# Interface mutations in a minibinder directed at ArsD

The starting design was a helical minibinder of 68 residues, modelled with its first two helices against the arsenite efflux transporter metallochaperone ArsD from Clostridia. All structures and binding outcomes described here were computed rather than measured.

Target sequence: MKKLDVYEPAMCCSTGVCGPSVDPKLVQFAQDVRWLEAQGATVNRYNLAQSLQAFADSSLIRAALEKEGNKALPAFVMNDAILLKGRYPSRDELAQWFGIGM

Starting binder sequence: SPEDEYNRRMLIIARVFLEQLEEMPDSEEKREAVAHIRRTLRRLKKRVGEANRRVYDEFYERARKFFQ

Backbone model:
Amino acid sequence: MKKLDVYEPAMCCSTGVCGPSVDPKLVQFAQDVRWLEAQGATVNRYNLAQSLQAFADSSLIRAALEKEGNKALPAFVMNDAILLKGRYPSRDELAQWFGIGM
Amino acid sequence: SPEDEYNRRMLIIARVFLEQLEEMPDSEEKREAVAHIRRTLRRLKKRVGEANRRVYDEFYERARKFFQ
């Protein structure tokens, strides 16, 4: 099963529930990640506030951030290519990237 | 040099992080993020050479408001 690397903005909480705030897109994405992992996929999530080094170590992400700034986040990387920038994917998009039938 | 290139890469990412900090509401999450960028700047100060000094100083000036 393929690996997805996800580079997320500093204000992102991986669950979508950060203190009093709930972000429905992040809640849905967290559920989608669990769905992918249940099928044997690996999903690595890097938060800018806590994983600055991971961002700095990726030439793909550095180039995107130099060109587009914060508009490049979130960024979704598979097989050394950015598949999506600036928004979270739907479950259908994730299924397509991983070759999973729905 | 390899170290200069690495420090340049770190400064690029730190700038993006600072832009996000400017948009964050006051919270425990923001305080933790400020602590993280402060540690990053402290490490970079010790390691940046002449090639990256101006960029580092510009970044530090922008970030200073969060340290008070």

Helix 1 supplied most of the interface. Binder I13 lay against target L52, F55, A56 and R62, binder F17 covered target A10, L48, A49 and L52, and binder Q20 formed hydrogen bonds to target N70 and the A10 backbone. From helix 2, binder H36 and T40 met the target between A49 and L52. Each candidate was compared with the reference, meaning the best design up to that point.

## R8Y + M10S

For R8Y + M10S, the predicted binding verdict was unfavorable. In helix 1, binder R8 had formed a salt bridge with target E66, and binder M10 had rested on target A56. The candidate could not be placed reliably on the target. Losing either the charge pair or the nonpolar contact may have been responsible.

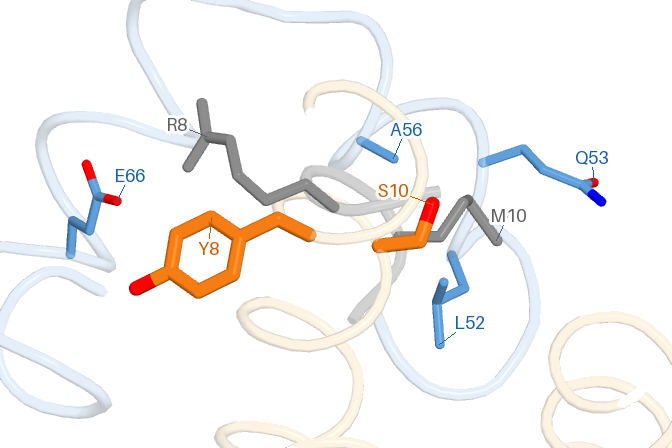
R8Y + M10S beside target L52, Q53, A56 and E66, with old side chains in gray, new ones in orange and target residues in blue. These views use one predicted model apiece and draw its polar contacts as dashes; the discussion ignores those that don't recur across predictions.

## I13F

As I read the prediction, I13F was a loss for binding. Binder I13 had fitted against target L52, F55, A56 and R62, whereas phenylalanine gave no dependable binding geometry. Both side chains are hydrophobic, which suggests that the size or shape of the ring was the difficulty.

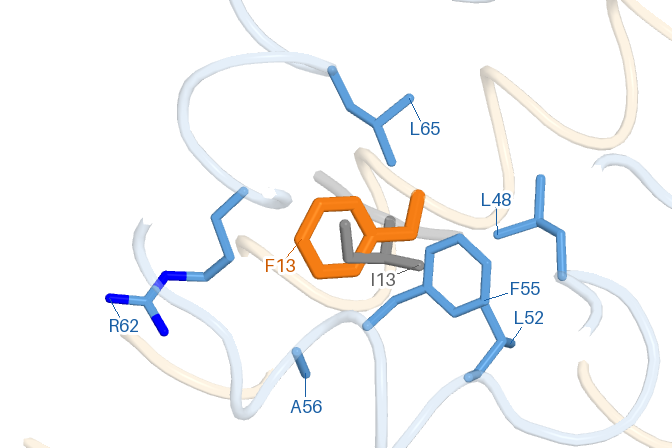
I13F among target L52, F55, A56 and R62.

## R9I + M24T

After R9I + M24T, predicted binding remained comparable, and the reference was retained. Binder R9 had lain near the similarly charged target R62; isoleucine removed that pairing and touched target A56 and R62. In the binder loop, T24 met target M11 as methionine had. Binder V16 gained contact with target G69 and N70, while binder I13 and Q20 lost some packing, so gains and losses may have cancelled.

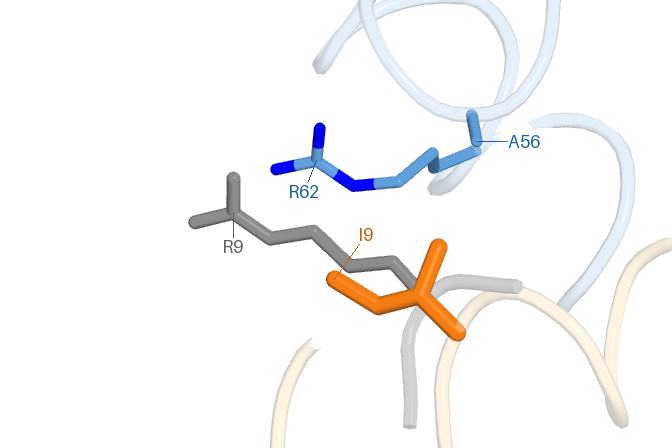
R9I beside target A56 and R62.

## Y6A

The binder bearing Y6A was predicted to hold the target better than the reference. Binder Y6, early in helix 1, had leaned on target Q53 and formed a hydrogen bond with it, while alanine made no persistent contact. The contacts therefore did not explain the gain, although alanine's preference for helices may have contributed. Y6A was carried forward.

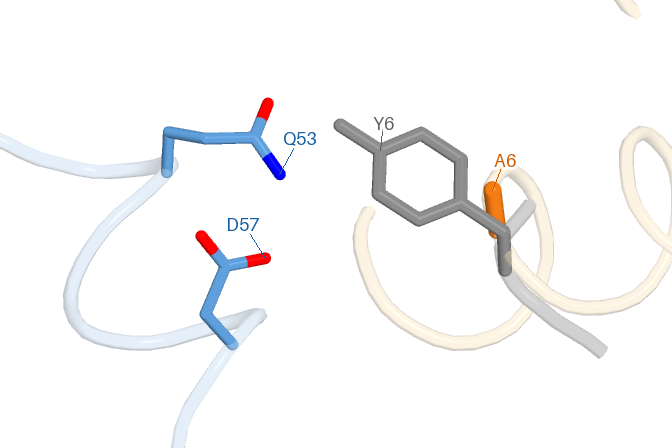
Y6A near target Q53 and D57.

## R9Q + V16S

Following R9Q + V16S, predicted binding was reduced. These helix 1 positions had touched target R62 and L65, respectively, and the candidate found no well-defined placement. Since binder R9 had been replaced earlier without evident cost, suspicion fell on the small, polar serine facing a target leucine, though neither mutation was tested alone.

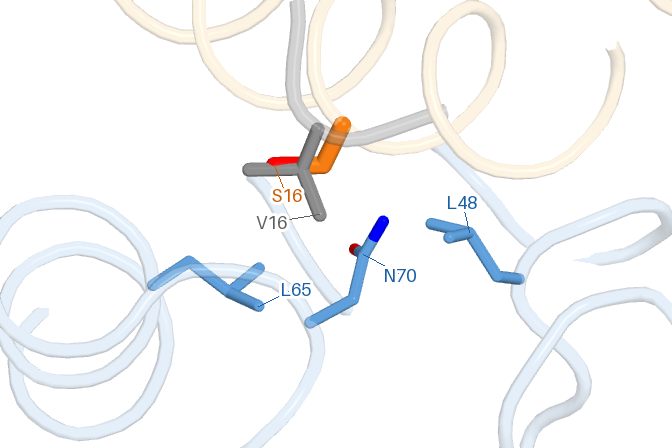
V16S near target L48, L65 and N70.

## E19D

Computationally, the binder carrying E19D bound comparably to the reference, and the mutation was not kept. Both glutamate and aspartate at this helix 1 position only grazed target N70. Shortening a peripheral side chain while preserving its charge probably changed little.

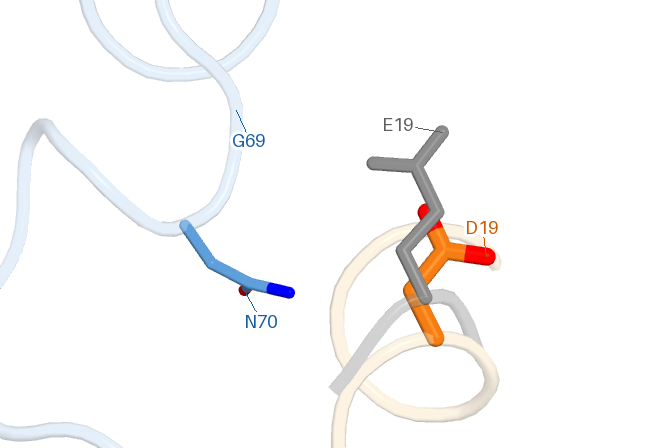
E19D beside target G69 and N70.

## I13E

For I13E, the computed verdict was strongly unfavorable. In the reference, binder I13 sat against the nonpolar target residues L52, F55 and A56; with glutamate, no reliable complex emerged. Burying a carboxylate there would presumably strip it of water without adequate compensation.

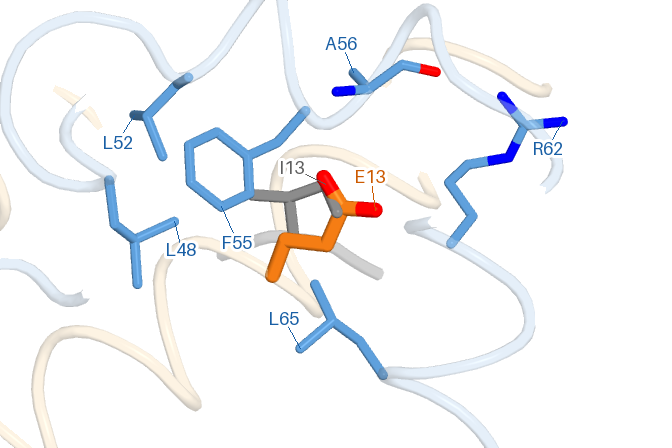
I13E, laid onto the earlier design's pose, among target L52, F55, A56 and R62.

## I13T + E29R

In my reading, I13T + E29R was a predicted loss for binding. Binder T13 still reached target L52, F55 and A56. In helix 2, E29 had only brushed target C18, whereas R29 contacted target M11 and C13 and formed a hydrogen bond to the M11 backbone. A smaller, more polar residue on the hydrophobic patch may have outweighed these additions.

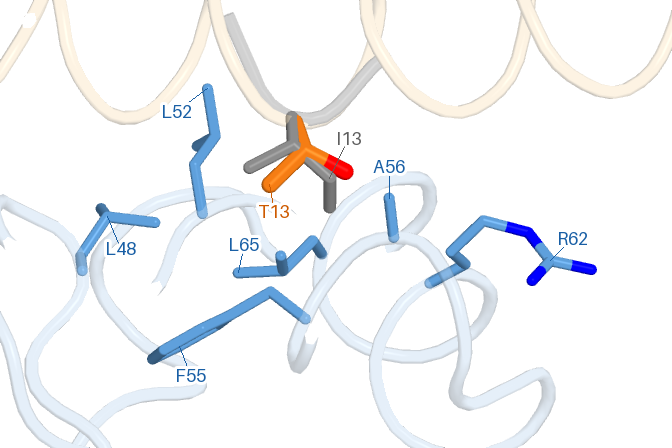
I13T against target L52, F55 and A56.

## I12F + F17L

After I12F + F17L, modelled binding improved greatly. Binder I12 had touched target E66, and the larger F12 extended across R62 and L65 as well. Further along helix 1, L17 kept target L48, A49 and L52 but gave up A10. Binder H36 gained a hydrogen bond to the target A49 backbone and contact with L52, while binder V16 lost its packing against target L65.

The ring may have added useful surface, or the smaller leucine may have let helix 2 settle closer; the pair could not distinguish these accounts. Both mutations joined Y6A in the reference.

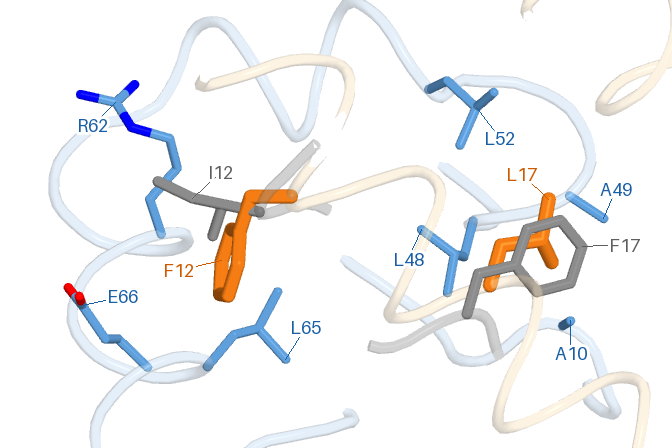
I12F + F17L facing target L48, A49, L52, R62, L65 and E66.

## Q20L + H36L

The binder bearing Q20L + H36L was expected to adhere less well than the reference. Binder Q20 had formed hydrogen bonds to target N70 and the A10 backbone, and binder H36 to the target A49 backbone. Leucine side chains cannot make such bonds: L20 touched only target P9, and L36 lay on target A49 and L52. New packing by binder V16 and E29 apparently failed to offset the lost polar interactions.

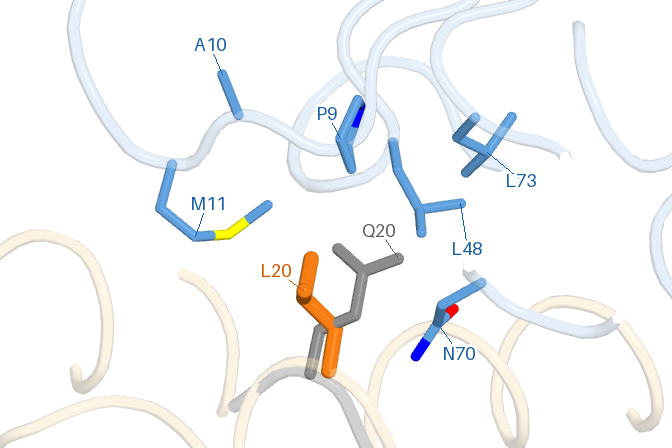
Q20L near target P9, A10 and N70.

## V16D + L17F

Following V16D + L17F, predicted binding was sharply reduced. Binder V16 had sat at the edge of target L48, L65 and N70, with binder L17 against target L48, A49 and L52. The candidate had no trustworthy placement. A charge beside target leucines was plausibly costly, and restoring F17 may also have undone part of the earlier gain.

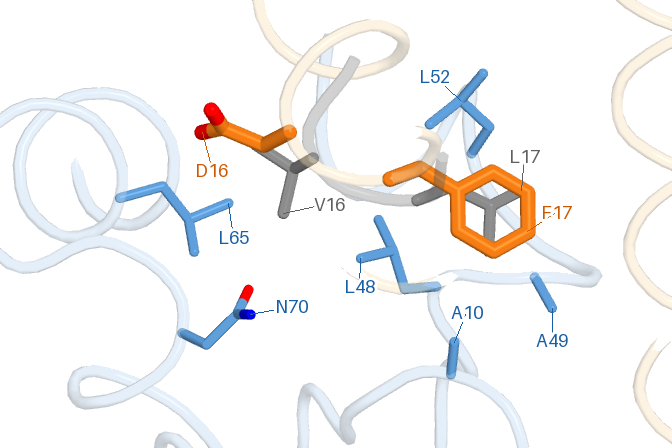
V16D + L17F near target L48, A49, L52, L65 and N70.

## F12L + L17V

Computationally, the binder carrying F12L + L17V bound much less favorably than the reference. Binder L12 kept target R62 and E66 but lost L65, and binder V17 kept target L48 and L52 but lost A49. Binder H36 also parted from target L52. The smaller side chains probably filled the interface less completely, and β-branched valine suits a helix less well than leucine.

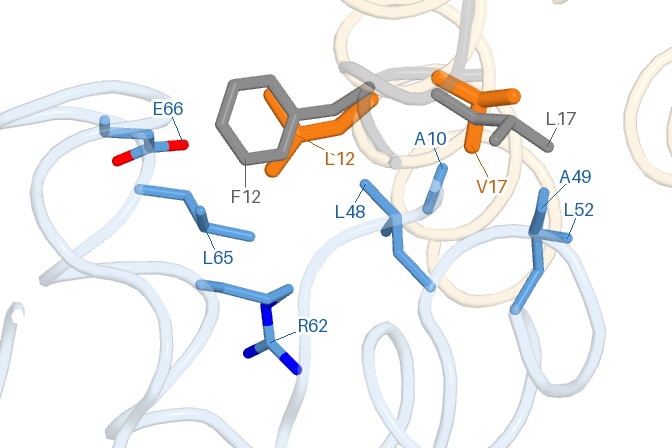
F12L + L17V facing target L48, A49, L52, R62, L65 and E66.

## L17T + T40F

For L17T + T40F, the modelled verdict was unfavorable. Binder T17 retained target L48 and A49 but lost L52, which binder F40 touched from helix 2 as threonine had. Binder H36 also lost target L52, although binder I37 gained it and binder V16 regained target L65. As with valine, a short, branched residue at position 17 may have been a poor substitute for leucine, but an effect of F40 could not be excluded.

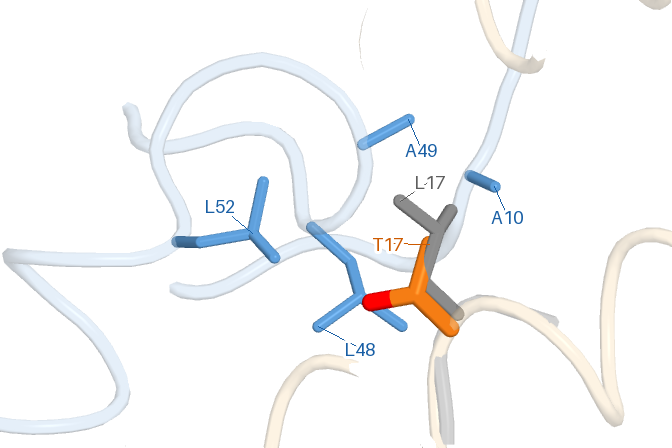
L17T beside target A10, L48, A49 and L52.

## M10H + I13F

I read M10H + I13F as a large loss for predicted binding. Binder M10 had rested on target L52 and Q53, and binder I13 on target L52, F55 and A56. As with I13F alone, no convincing complex was obtained. The ring probably fitted poorly again, and the more polar histidine may have added to the cost.

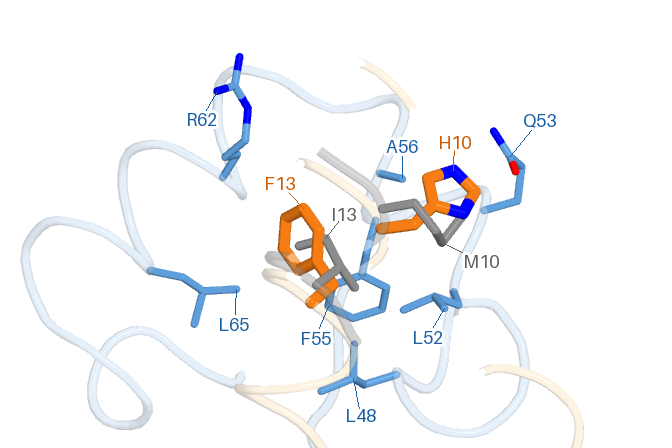
M10H + I13F among target L52, Q53, F55 and A56.

## H36S + T40D

After H36S + T40D, computed binding remained comparable, and neither mutation was kept. Binder S36 preserved the hydrogen bond to the target A49 backbone but lacked histidine's packing against Q50 and L52, while binder D40 still touched target L52. Elsewhere, binder E29 gained target C18, and binder Q20 lost packing against target A10. This face of helix 2 appeared tolerant, perhaps because the backbone bond survived.

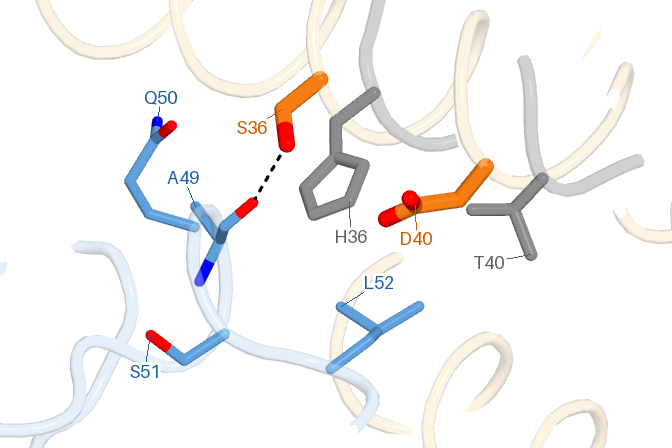
H36S + T40D beside target A49, Q50, S51 and L52.

## F12Q + F59I

The binder bearing F12Q + F59I was predicted to hold the target better than the reference, and both mutations were retained. Binder F12 had spread over target R62, L65 and E66; Q12 contacted only R62 but formed a hydrogen bond to its backbone. Binder I37 replaced H36 against target L52. Position 59, in helix 3, had no lasting target contact with either side chain. The new hydrogen bond was a plausible source of the gain, although I59 may have acted through the binder's own fold.

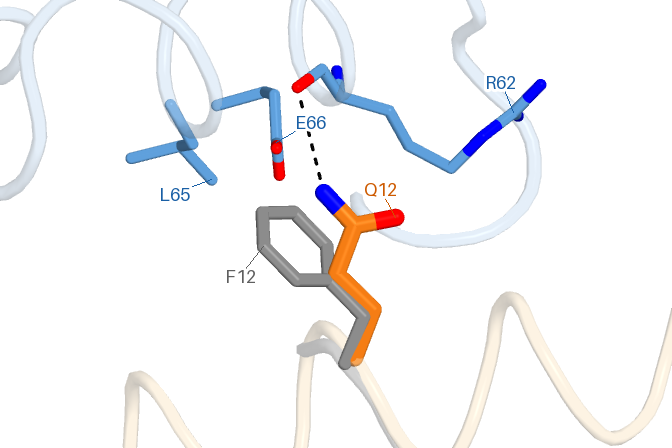
F12Q beside target R62, L65 and E66.

## The resulting design and what the target favored

The best design overall carried Y6A + I12Q + F17L + F59I relative to the start. It was predicted to bind far better than the starting design, and its interface was modelled with confidence.

Final binder sequence: SPEDEANRRMLQIARVLLEQLEEMPDSEEKREAVAHIRRTLRRLKKRVGEANRRVYDEIYERARKFFQ

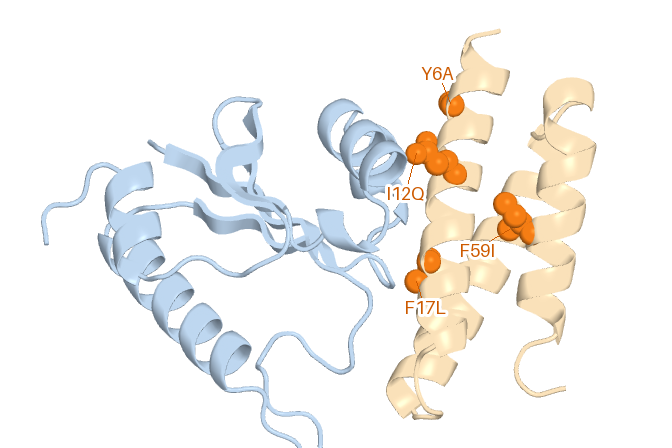
The whole final complex, with the target in pale blue, the binder in pale orange and the side chains that differ from the start as orange spheres.

The predictions favored an interface centered on medium-sized aliphatic side chains in helix 1: isoleucine at binder position 13 against target L52, F55 and A56, and leucine at position 17 against target L48, A49 and L52. Around this center they favored hydrogen bonding, with glutamine at binder position 20 reaching target A10 and N70, and glutamine at position 12 reaching the target R62 backbone, although phenylalanine also served there. Alanine was preferred to tyrosine at binder position 6, while positions 9, 19, 24, 36 and 40 tolerated some substitution.

The predictions disfavored aromatic, charged or polar residues at binder position 13, short branched residues at 17, polar replacements at 10 and 16, and removal of the hydrogen bonding groups at 20 and 36 together. Apart from Y6A, I13F, I13E and E19D, these preferences rested on paired mutations, so their assignment to single positions remained an inference.